Designing a minibinder against ribosomal protein bS20

The target is bS20, a bacterial protein of the small ribosomal subunit. The site runs across its helices and nearby loops, where nonpolar side chains lie among lysines and arginines.

Target sequence: MAHSLSAQKRVRQNAKARLRNRARKSMVKTQVKRFEQMLASGDLNAAQEQLRLLTKKLDKVASTSTMHKNTASRMKSRLTRRLNALREKVS

The binder has 69 residues and two helices. Starting sequence: SDDDDEEVGIAFIENRMIQMVVAKTALAIIKRMRKKGASEKEIKKFQKKVLKILKKLVKTEEKLDKMLD

This is the structural model for those sequences.
């Protein structure tokens, strides 16, 4: 008797998951279109501002009790190396 | 676990930063290409290559976002 309520909860959770997956696919299409528009318009300032905001967010996450300080430093170093490698490749 | 969720959240932020670096670097290259007299055909070919890379990164973001569920 109590287990039938658990089964009904699982059906509702599965329906919510399908809706979230559909929304994620729509967001993928929207984000790709935004990049296409950014590349066509030459909006370098928008890309630079997004990098500033994301770096600030990473630093905030690194300052929390849930992230080790050295982990954030290693991630920043790894990201910097990837950025420099990408710039050299396309120079 | 909570440690796994934090690691996925950090990877999501890192993936987003890579997306914006790719876009920023591509825009700087397109600007340089135009200054050197590159044709619009050459620029569009480069833009298509960049969008292919960005699409893969956005799909990775989708997977990471799903894991945070």
């Amino acid at each position: 008797m109590a287990h039938s309520l658990s089964a009904q909860k699982r059906v509702r959770q599965n329906a919510k998951a399908r809706l979230r997956n559909r929304a994620r696919k729509s967001m993928v299409k929207t984000q790709v279109k935004r990049f296409e528009q950014m590349l066509a318009s030459g909006d370098l300032n928008a890309a630079q501002e997004q990098l500033r905001l994301l770096t600030k967010k990473l630093d905030k996450v690194a300052s929390t009790s849930t992230m080790h300080k050295n982990t954030a430093s290693r991630m920043k170093s790894r990201l910097t190396r990837r950025l420099n490698a990408l710039r050299e490749k396309v120079s | 676990s909570d440690d796994d969720d934090e690691e996925v959240g950090i990877a999501f932020i890192e993936n987003r930063m890579i997306q914006m670096v790719v876009a920023k670097t591509a825009l700087a290259i397109i600007k340089r290409m135009r200054k050197k007299g590159a044709s619009e055909k050459e620029i569009k070919k480069f833009q298509k290559k960049v969008l292919k890379i960005l699409k893969k990164l956005v799909k990775t973001e989708e997977k990471l976002d799903k894991m945070l569920d």

All structures and binding outcomes here are computed predictions, and none comes from an assay. Each variant mutates the parent sequence, meaning the best binder so far.

1. Ile13, in the binder's first helix, rests on target Lys57 and Leu58, while Ala26 grazes target Leu39. Is Ile13Gln/Ala26Phe a gain, a loss or neutral for binding? Result: A predicted loss. No reliable complex emerges. Polar glutamine may suit the leucine contact poorly, or the added ring may crowd the interface.

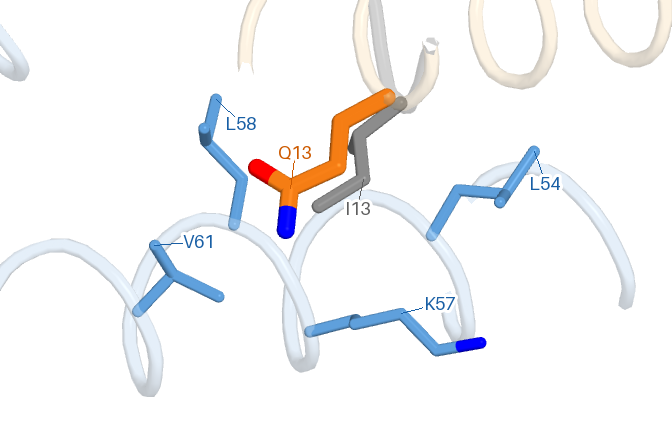
Ile13Gln, laid onto the parent's pose near target Lys57 and Leu58, with the old side chain gray, the new one orange and target residues blue. Dashes in these pictures mark polar contacts in a single prediction; the discussion ignores those that don't recur across predictions.

2. In the first helix, Met20 reaches target Phe35, Met38, Ala47, Gln50 and Leu51, and Thr25 meets target Arg87 and Val90. In which direction does Met20Ala/Thr25Lys push binding? Result: Downward, by prediction. The binder's placement becomes uncertain. Alanine could leave a hollow, and lysine could repel the target's arginine.

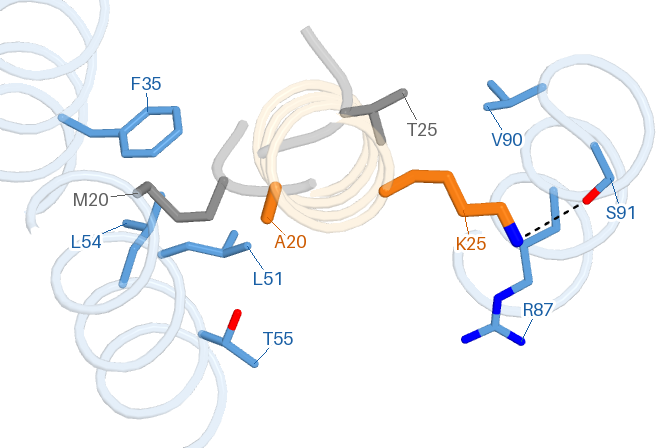
Met20Ala/Thr25Lys near target Phe35, Leu51, Arg87 and Val90.

3. Thr25 lies against target Arg87 and Val90, Ile29 shares that valine, and Lys66 in the second helix touches target Arg24. Does Thr25Tyr/Ile29Tyr/Lys66Ser gain or lose affinity? Result: Neither; predicted affinity is about the same, and the parent stays. Tyr25 keeps target Arg87, Tyr29 only brushes target Ser91, and Ser66 still meets target Arg24. These positions seem fairly tolerant.

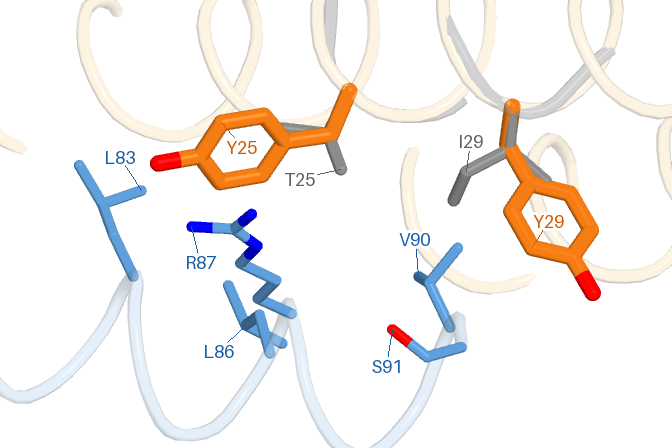
Thr25Tyr/Ile29Tyr near target Arg87, Val90 and Ser91.

4. Arg32, late in the first helix, has no lasting contact with the target. Is Arg32Pro an improvement or a regression? Result: A predicted regression. The complex no longer takes a dependable shape. Proline cannot donate a backbone hydrogen bond, so it probably disrupts the helix.

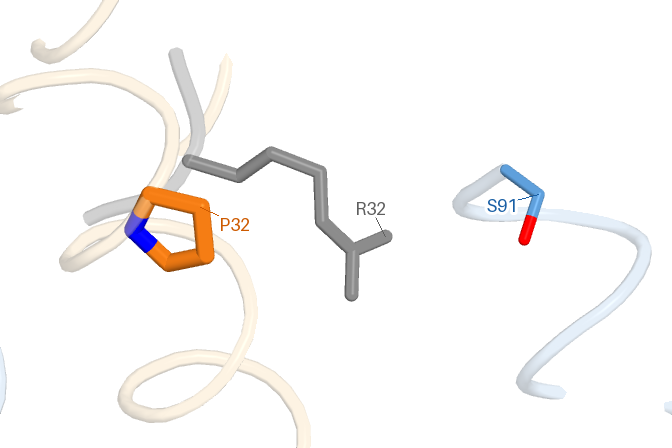
Arg32Pro with target Ser91.

5. Lys24, in the first helix, sits against target Leu44, Gln48 and Leu51. Does Lys24Leu count as a gain, a loss or neutral? Result: A gain in predicted binding, and this becomes the parent sequence. Leu24 contacts target Leu44, Ala47 and Gln48, and binder Met17 picks up target Leu51. Leucine likely fits this largely nonpolar patch without the cost of burying a charge.

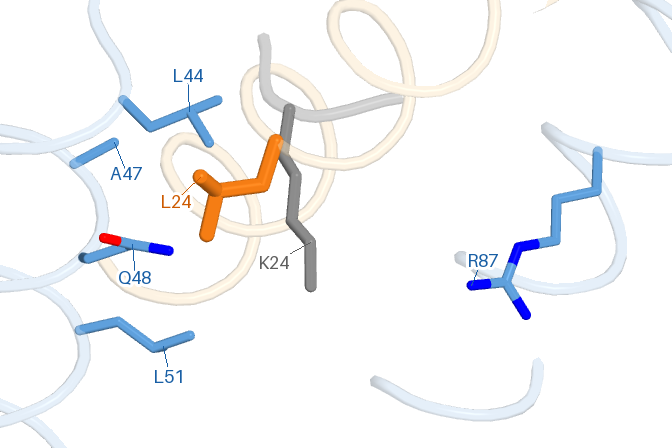
Lys24Leu among target Leu44, Ala47, Gln48 and Leu51.

6. Ile30 in the first helix skims target Leu39, and Asp65 in the second forms a salt bridge with target Arg24. Which way does Ile30Arg/Asp65Glu move binding? Result: Sharply downward in the prediction. No trustworthy arrangement is found. Glutamate keeps the negative charge, so arginine beside a leucine is the likelier culprit, though neither change is isolated.

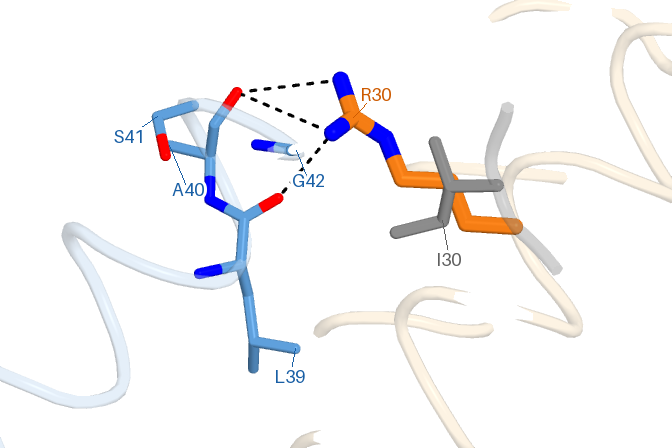
Ile30Arg near target Leu39, Ala40 and Gly42.

7. Early in the first helix, Ile10 touches target Val61, Thr71 and Met75, while Phe12 has no regular partner. Asp65 pairs with target Arg24. Does Ile10Met/Phe12Leu/Asp65Thr raise or lower affinity? Result: It raises predicted affinity, and all three mutations carry forward. Met10 adds target Leu58 and His68, Leu12 remains unengaged, and Thr65 touches target Arg24 without a salt bridge. Methionine's reach may help, but the credit belongs to the set.

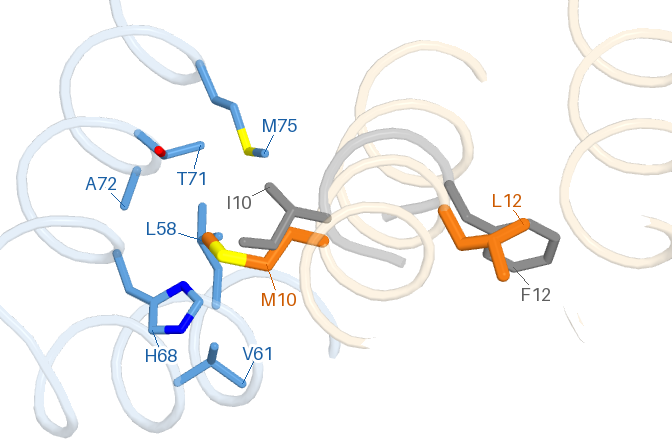
Ile10Met/Phe12Leu near target Leu58, Val61, His68 and Met75.

8. Ile13 contacts target Lys57 and Leu58. In the binder's second helix, Leu51 covers target Phe35, Glu36 and Leu39, and Val58 meets target Val28, Gln31 and Phe35. Does Ile13Phe/Leu51Val/Val58Leu improve on the parent or fall behind? Result: It falls far behind in modelled binding. Phe13 retains only target Lys57, Val51 only target Glu36, and the new Leu58 trades target Val28 for Val32. All three remain hydrophobic, which suggests that shape matters too.

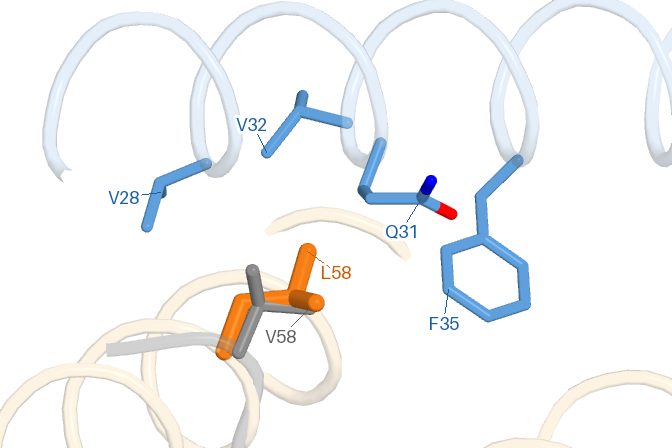
Val58Leu against target Val28, Gln31, Val32 and Phe35.

9. Gln47, in the second helix, makes a hydrogen bond to the backbone of target Leu39. Is Gln47Val a gain, a loss or neutral? Result: A computed loss. Val47 and binder Ile30 both lean on that leucine, but valine's side chain cannot form hydrogen bonds. The added packing apparently does not replace the polar link.

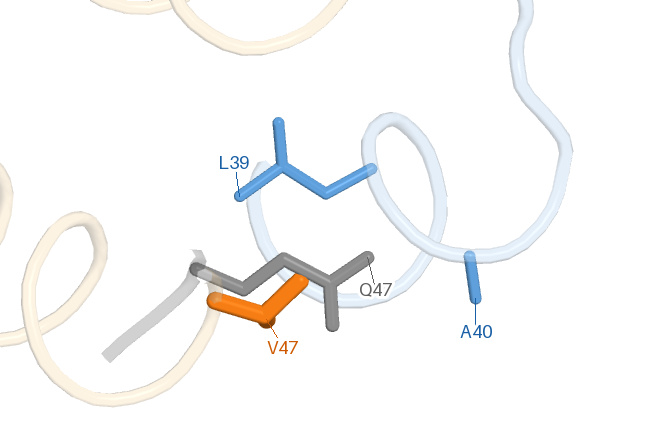
Gln47Val beside target Leu39 and Ala40.

10. Ala23 and Val58, one on each helix, both touch target Phe35, while Leu27 meets target Met38, Leu39, Gly42 and Leu44. Where does Ala23Lys/Leu27Pro/Val58Ile send binding? Result: Steeply downward, as modelled. The binder finds no convincing position. Proline may distort the first helix, and lysine puts a long, charged side chain where a methyl group sat.

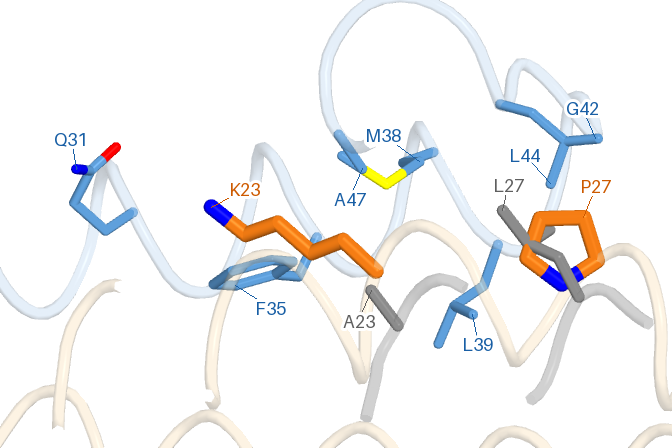
Ala23Lys/Leu27Pro, laid onto the parent's pose near target Phe35, Met38 and Leu39.

11. Met10, Ile13 and Met17 form a stripe along the first helix, all touching target Leu58 and together reaching target Val61, Met75 and Leu79. Does Met10Lys/Ile13Ala/Met17Ala gain or lose affinity? Result: It loses a great deal of predicted affinity. The complex is too uncertain to read. Shortening two side chains and charging the third probably strips away much of the hydrophobic contact.

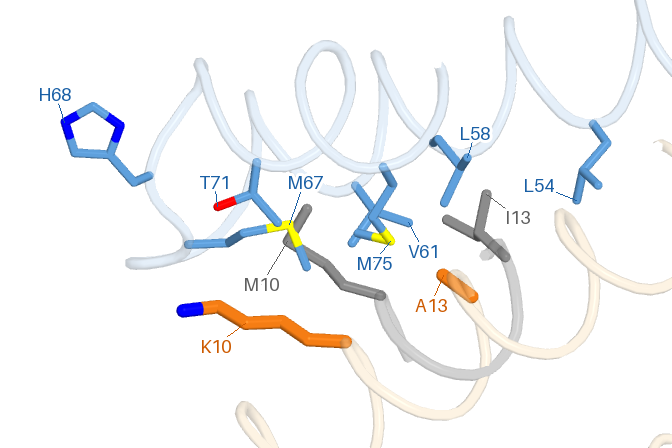
Met10Lys/Ile13Ala near target Leu58, Val61 and Met75.

12. Binder Gln19 and Leu54 meet target Phe35 from different helices, and Lys66 touches target Arg24. Is Gln19Thr/Leu54Asn/Lys66Asn a step forward or back? Result: A step back for predicted binding. Thr19 and Asn54 still reach the phenylalanine, but binder Met20 and Val58 lose it. Asn66 hardly reaches the arginine, and binder Gln47 loses its hydrogen bond. Packing around the ring seems to loosen.

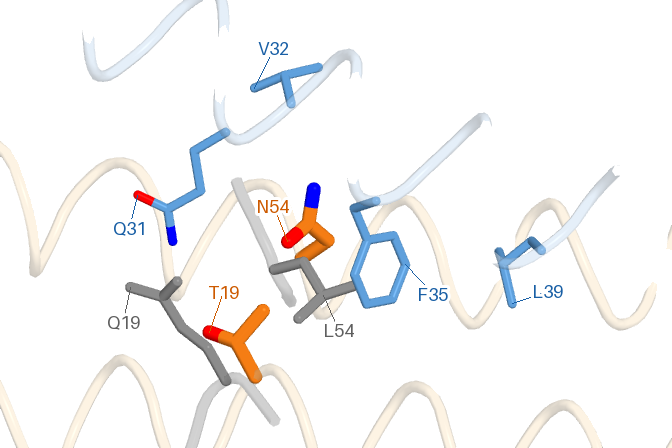
Gln19Thr/Leu54Asn around target Val32, Phe35 and Leu39.

13. Met20 contacts target Phe35, Ala47, Gln50 and Leu51, while the binder's own Leu51 covers target Phe35, Glu36 and Leu39. Is Met20Gln/Leu51Arg a gain, a loss or neutral? Result: A large predicted loss. No credible bound structure results. Burying an amide and a charge against this oily surface is probably costly.

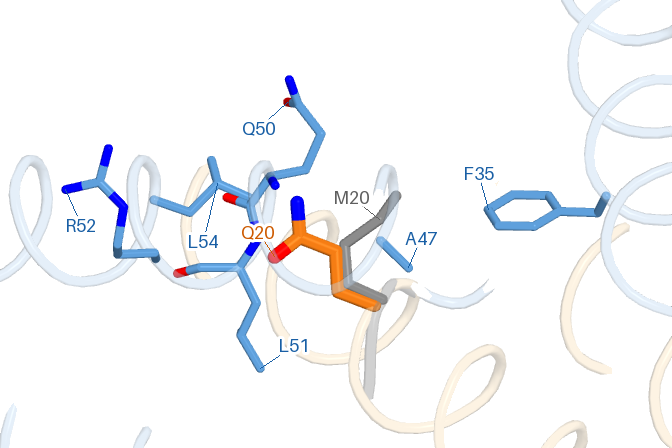
Met20Gln, laid onto the parent's pose near target Phe35, Ala47 and Leu51.

14. Leu24 touches target Leu44, Ala47 and Gln48, Gln47 bonds to the backbone of target Leu39, and Lys66 rests on target Arg24. In which direction does Leu24Tyr/Gln47Met/Lys66Asp push binding? Result: Far downward, by computation. Tyr24 adds target Leu51, Leu83 and Leu86, Met47 touches target Leu39 and Ala40, and Asp66 disengages. The missing hydrogen bond may contribute, as with Gln47Val, and tyrosine's extra contacts need not mean a comfortable fit.

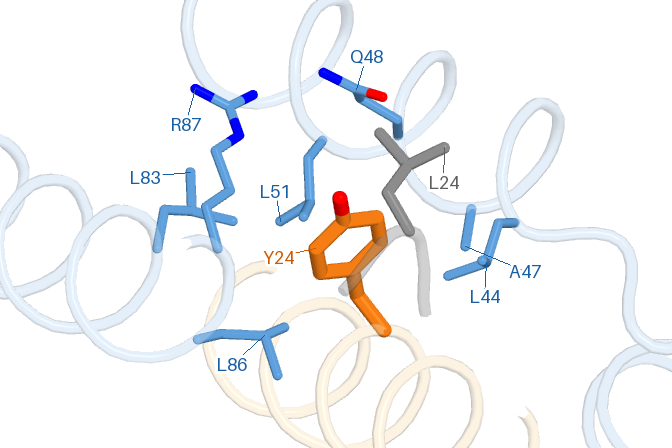
Leu24Tyr among target Leu44, Leu51, Leu83 and Leu86.

15. Lys55, midway along the second helix, lies on target Val32. Is Lys55Tyr an improvement or a regression? Result: Neither; it is predicted to perform on par, so the parent stays. Tyr55 keeps the valine, which binder Val58 now touches too. Either a ring or lysine's carbon chain seems adequate here.

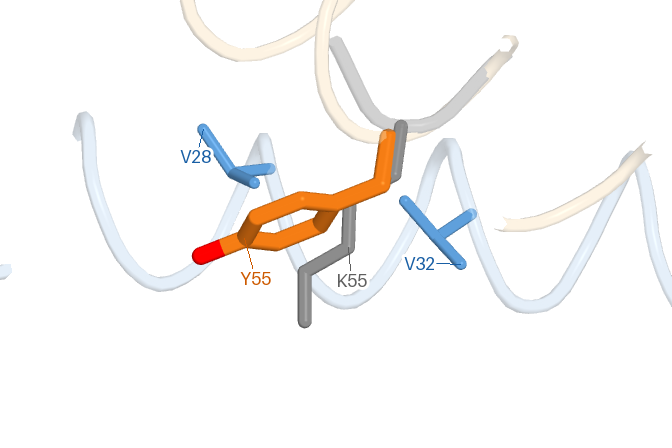
Lys55Tyr near target Val28 and Val32.

16. Met10 contacts target Leu58, Val61, His68, Thr71 and Met75, and Arg16, on the same helix, touches target Leu54. Does Met10Ile/Arg16Leu rate as a gain, a loss or neutral? Result: A predicted gain, giving a new parent sequence. The binder shifts, placing Ile10 on target Met67 and Thr71 and Leu16 on target Lys57 and Leu58. Binder Leu12 and Ile13 gain target Val61, while Glu14 loses its salt bridge to target Arg78. Removing a positive charge near the target's lysine may help, though neither mutation is tested alone.

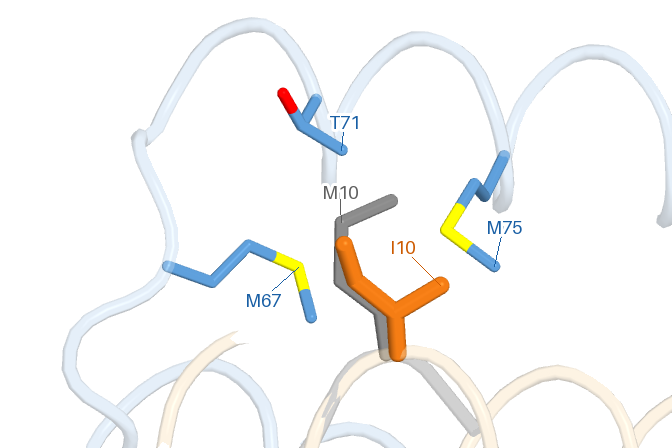
Met10Ile near target Met67, Thr71 and Met75, with the old binder laid onto the new pose.

17. Gln19, in the first helix, now sits against target Phe35 and Leu54. Which way does Gln19Phe move binding? Result: Strongly downward in the prediction. The binder cannot be placed with confidence. Despite the nonpolar neighbors, there may be no room for a rigid ring.

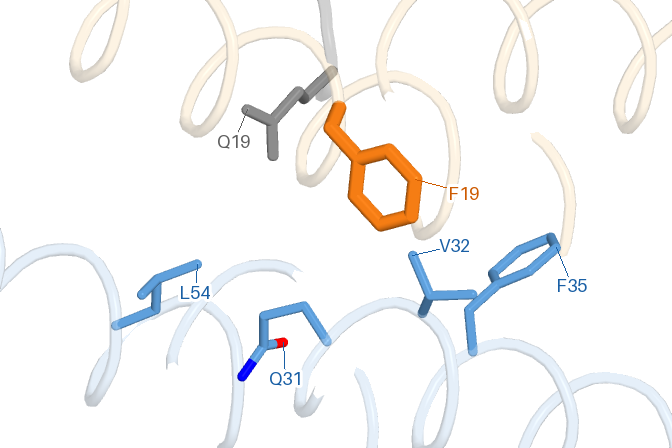
Gln19Phe near target Gln31, Phe35 and Leu54.

18. Leu27, in the first helix, contacts target Met38, Leu39 and Val90. Does Leu27Gly gain or lose affinity? Result: Neither; expected affinity is about level, and the parent is kept. Gly27 only grazes target Gly42 and Leu44, but binder Ala28 picks up target Val90 and Ile30 picks up target Leu39. These neighbors may compensate for the missing side chain.

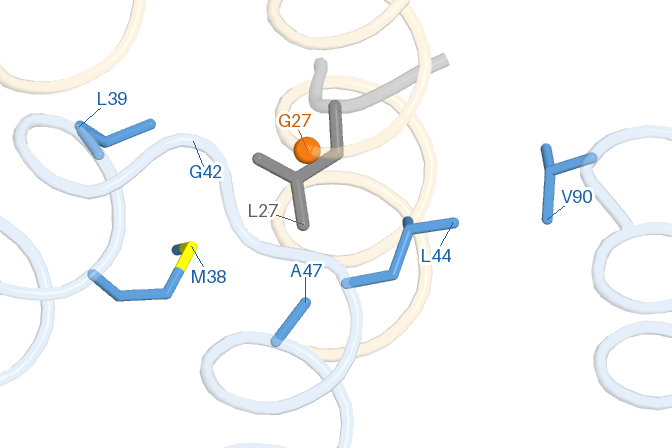
Leu27Gly near target Met38, Leu39, Leu44 and Val90.

The best design is variant 16, with predicted binding far better than the start. It carries Phe12Leu/Arg16Leu/Lys24Leu/Asp65Thr, with position 10 back at isoleucine.

Final sequence: SDDDDEEVGIALIENLMIQMVVALTALAIIKRMRKKGASEKEIKKFQKKVLKILKKLVKTEEKLTKMLD

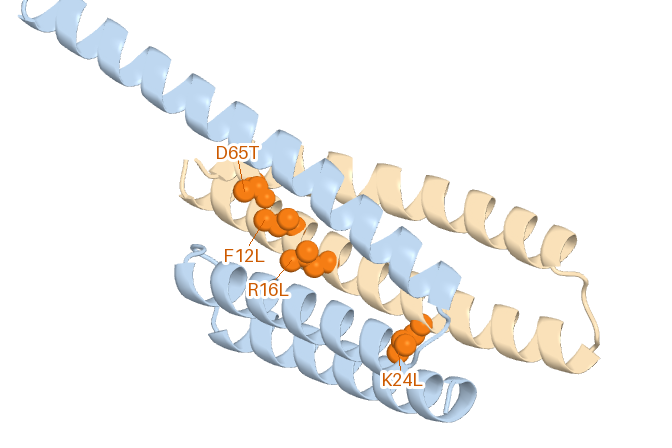
The final complex, with the target pale blue, the binder pale orange and side chains that differ from the start as orange spheres.

The predictions favor an aliphatic face on the binder's first helix. Ile10, Leu12, Ile13 and Leu16 cover the region around target Leu58, Val61 and Met67, while Met17, Met20 and Leu24 cover target Leu51, Met75, Leu79 and Leu83. On the second helix, they favor leucines at 51 and 54 and valine at 58 around target Phe35, plus glutamine at 47 for its hydrogen bond to the target backbone. Many of these preferences rest on combined mutations. Binder positions 25, 27, 29 and 55 accept at least some substitutions.

The predictions disfavor proline in the first helix, a bulky ring at binder position 19, and combinations that shrink the central nonpolar side chains or make them polar or charged. A close fit appears to matter more than added bulk.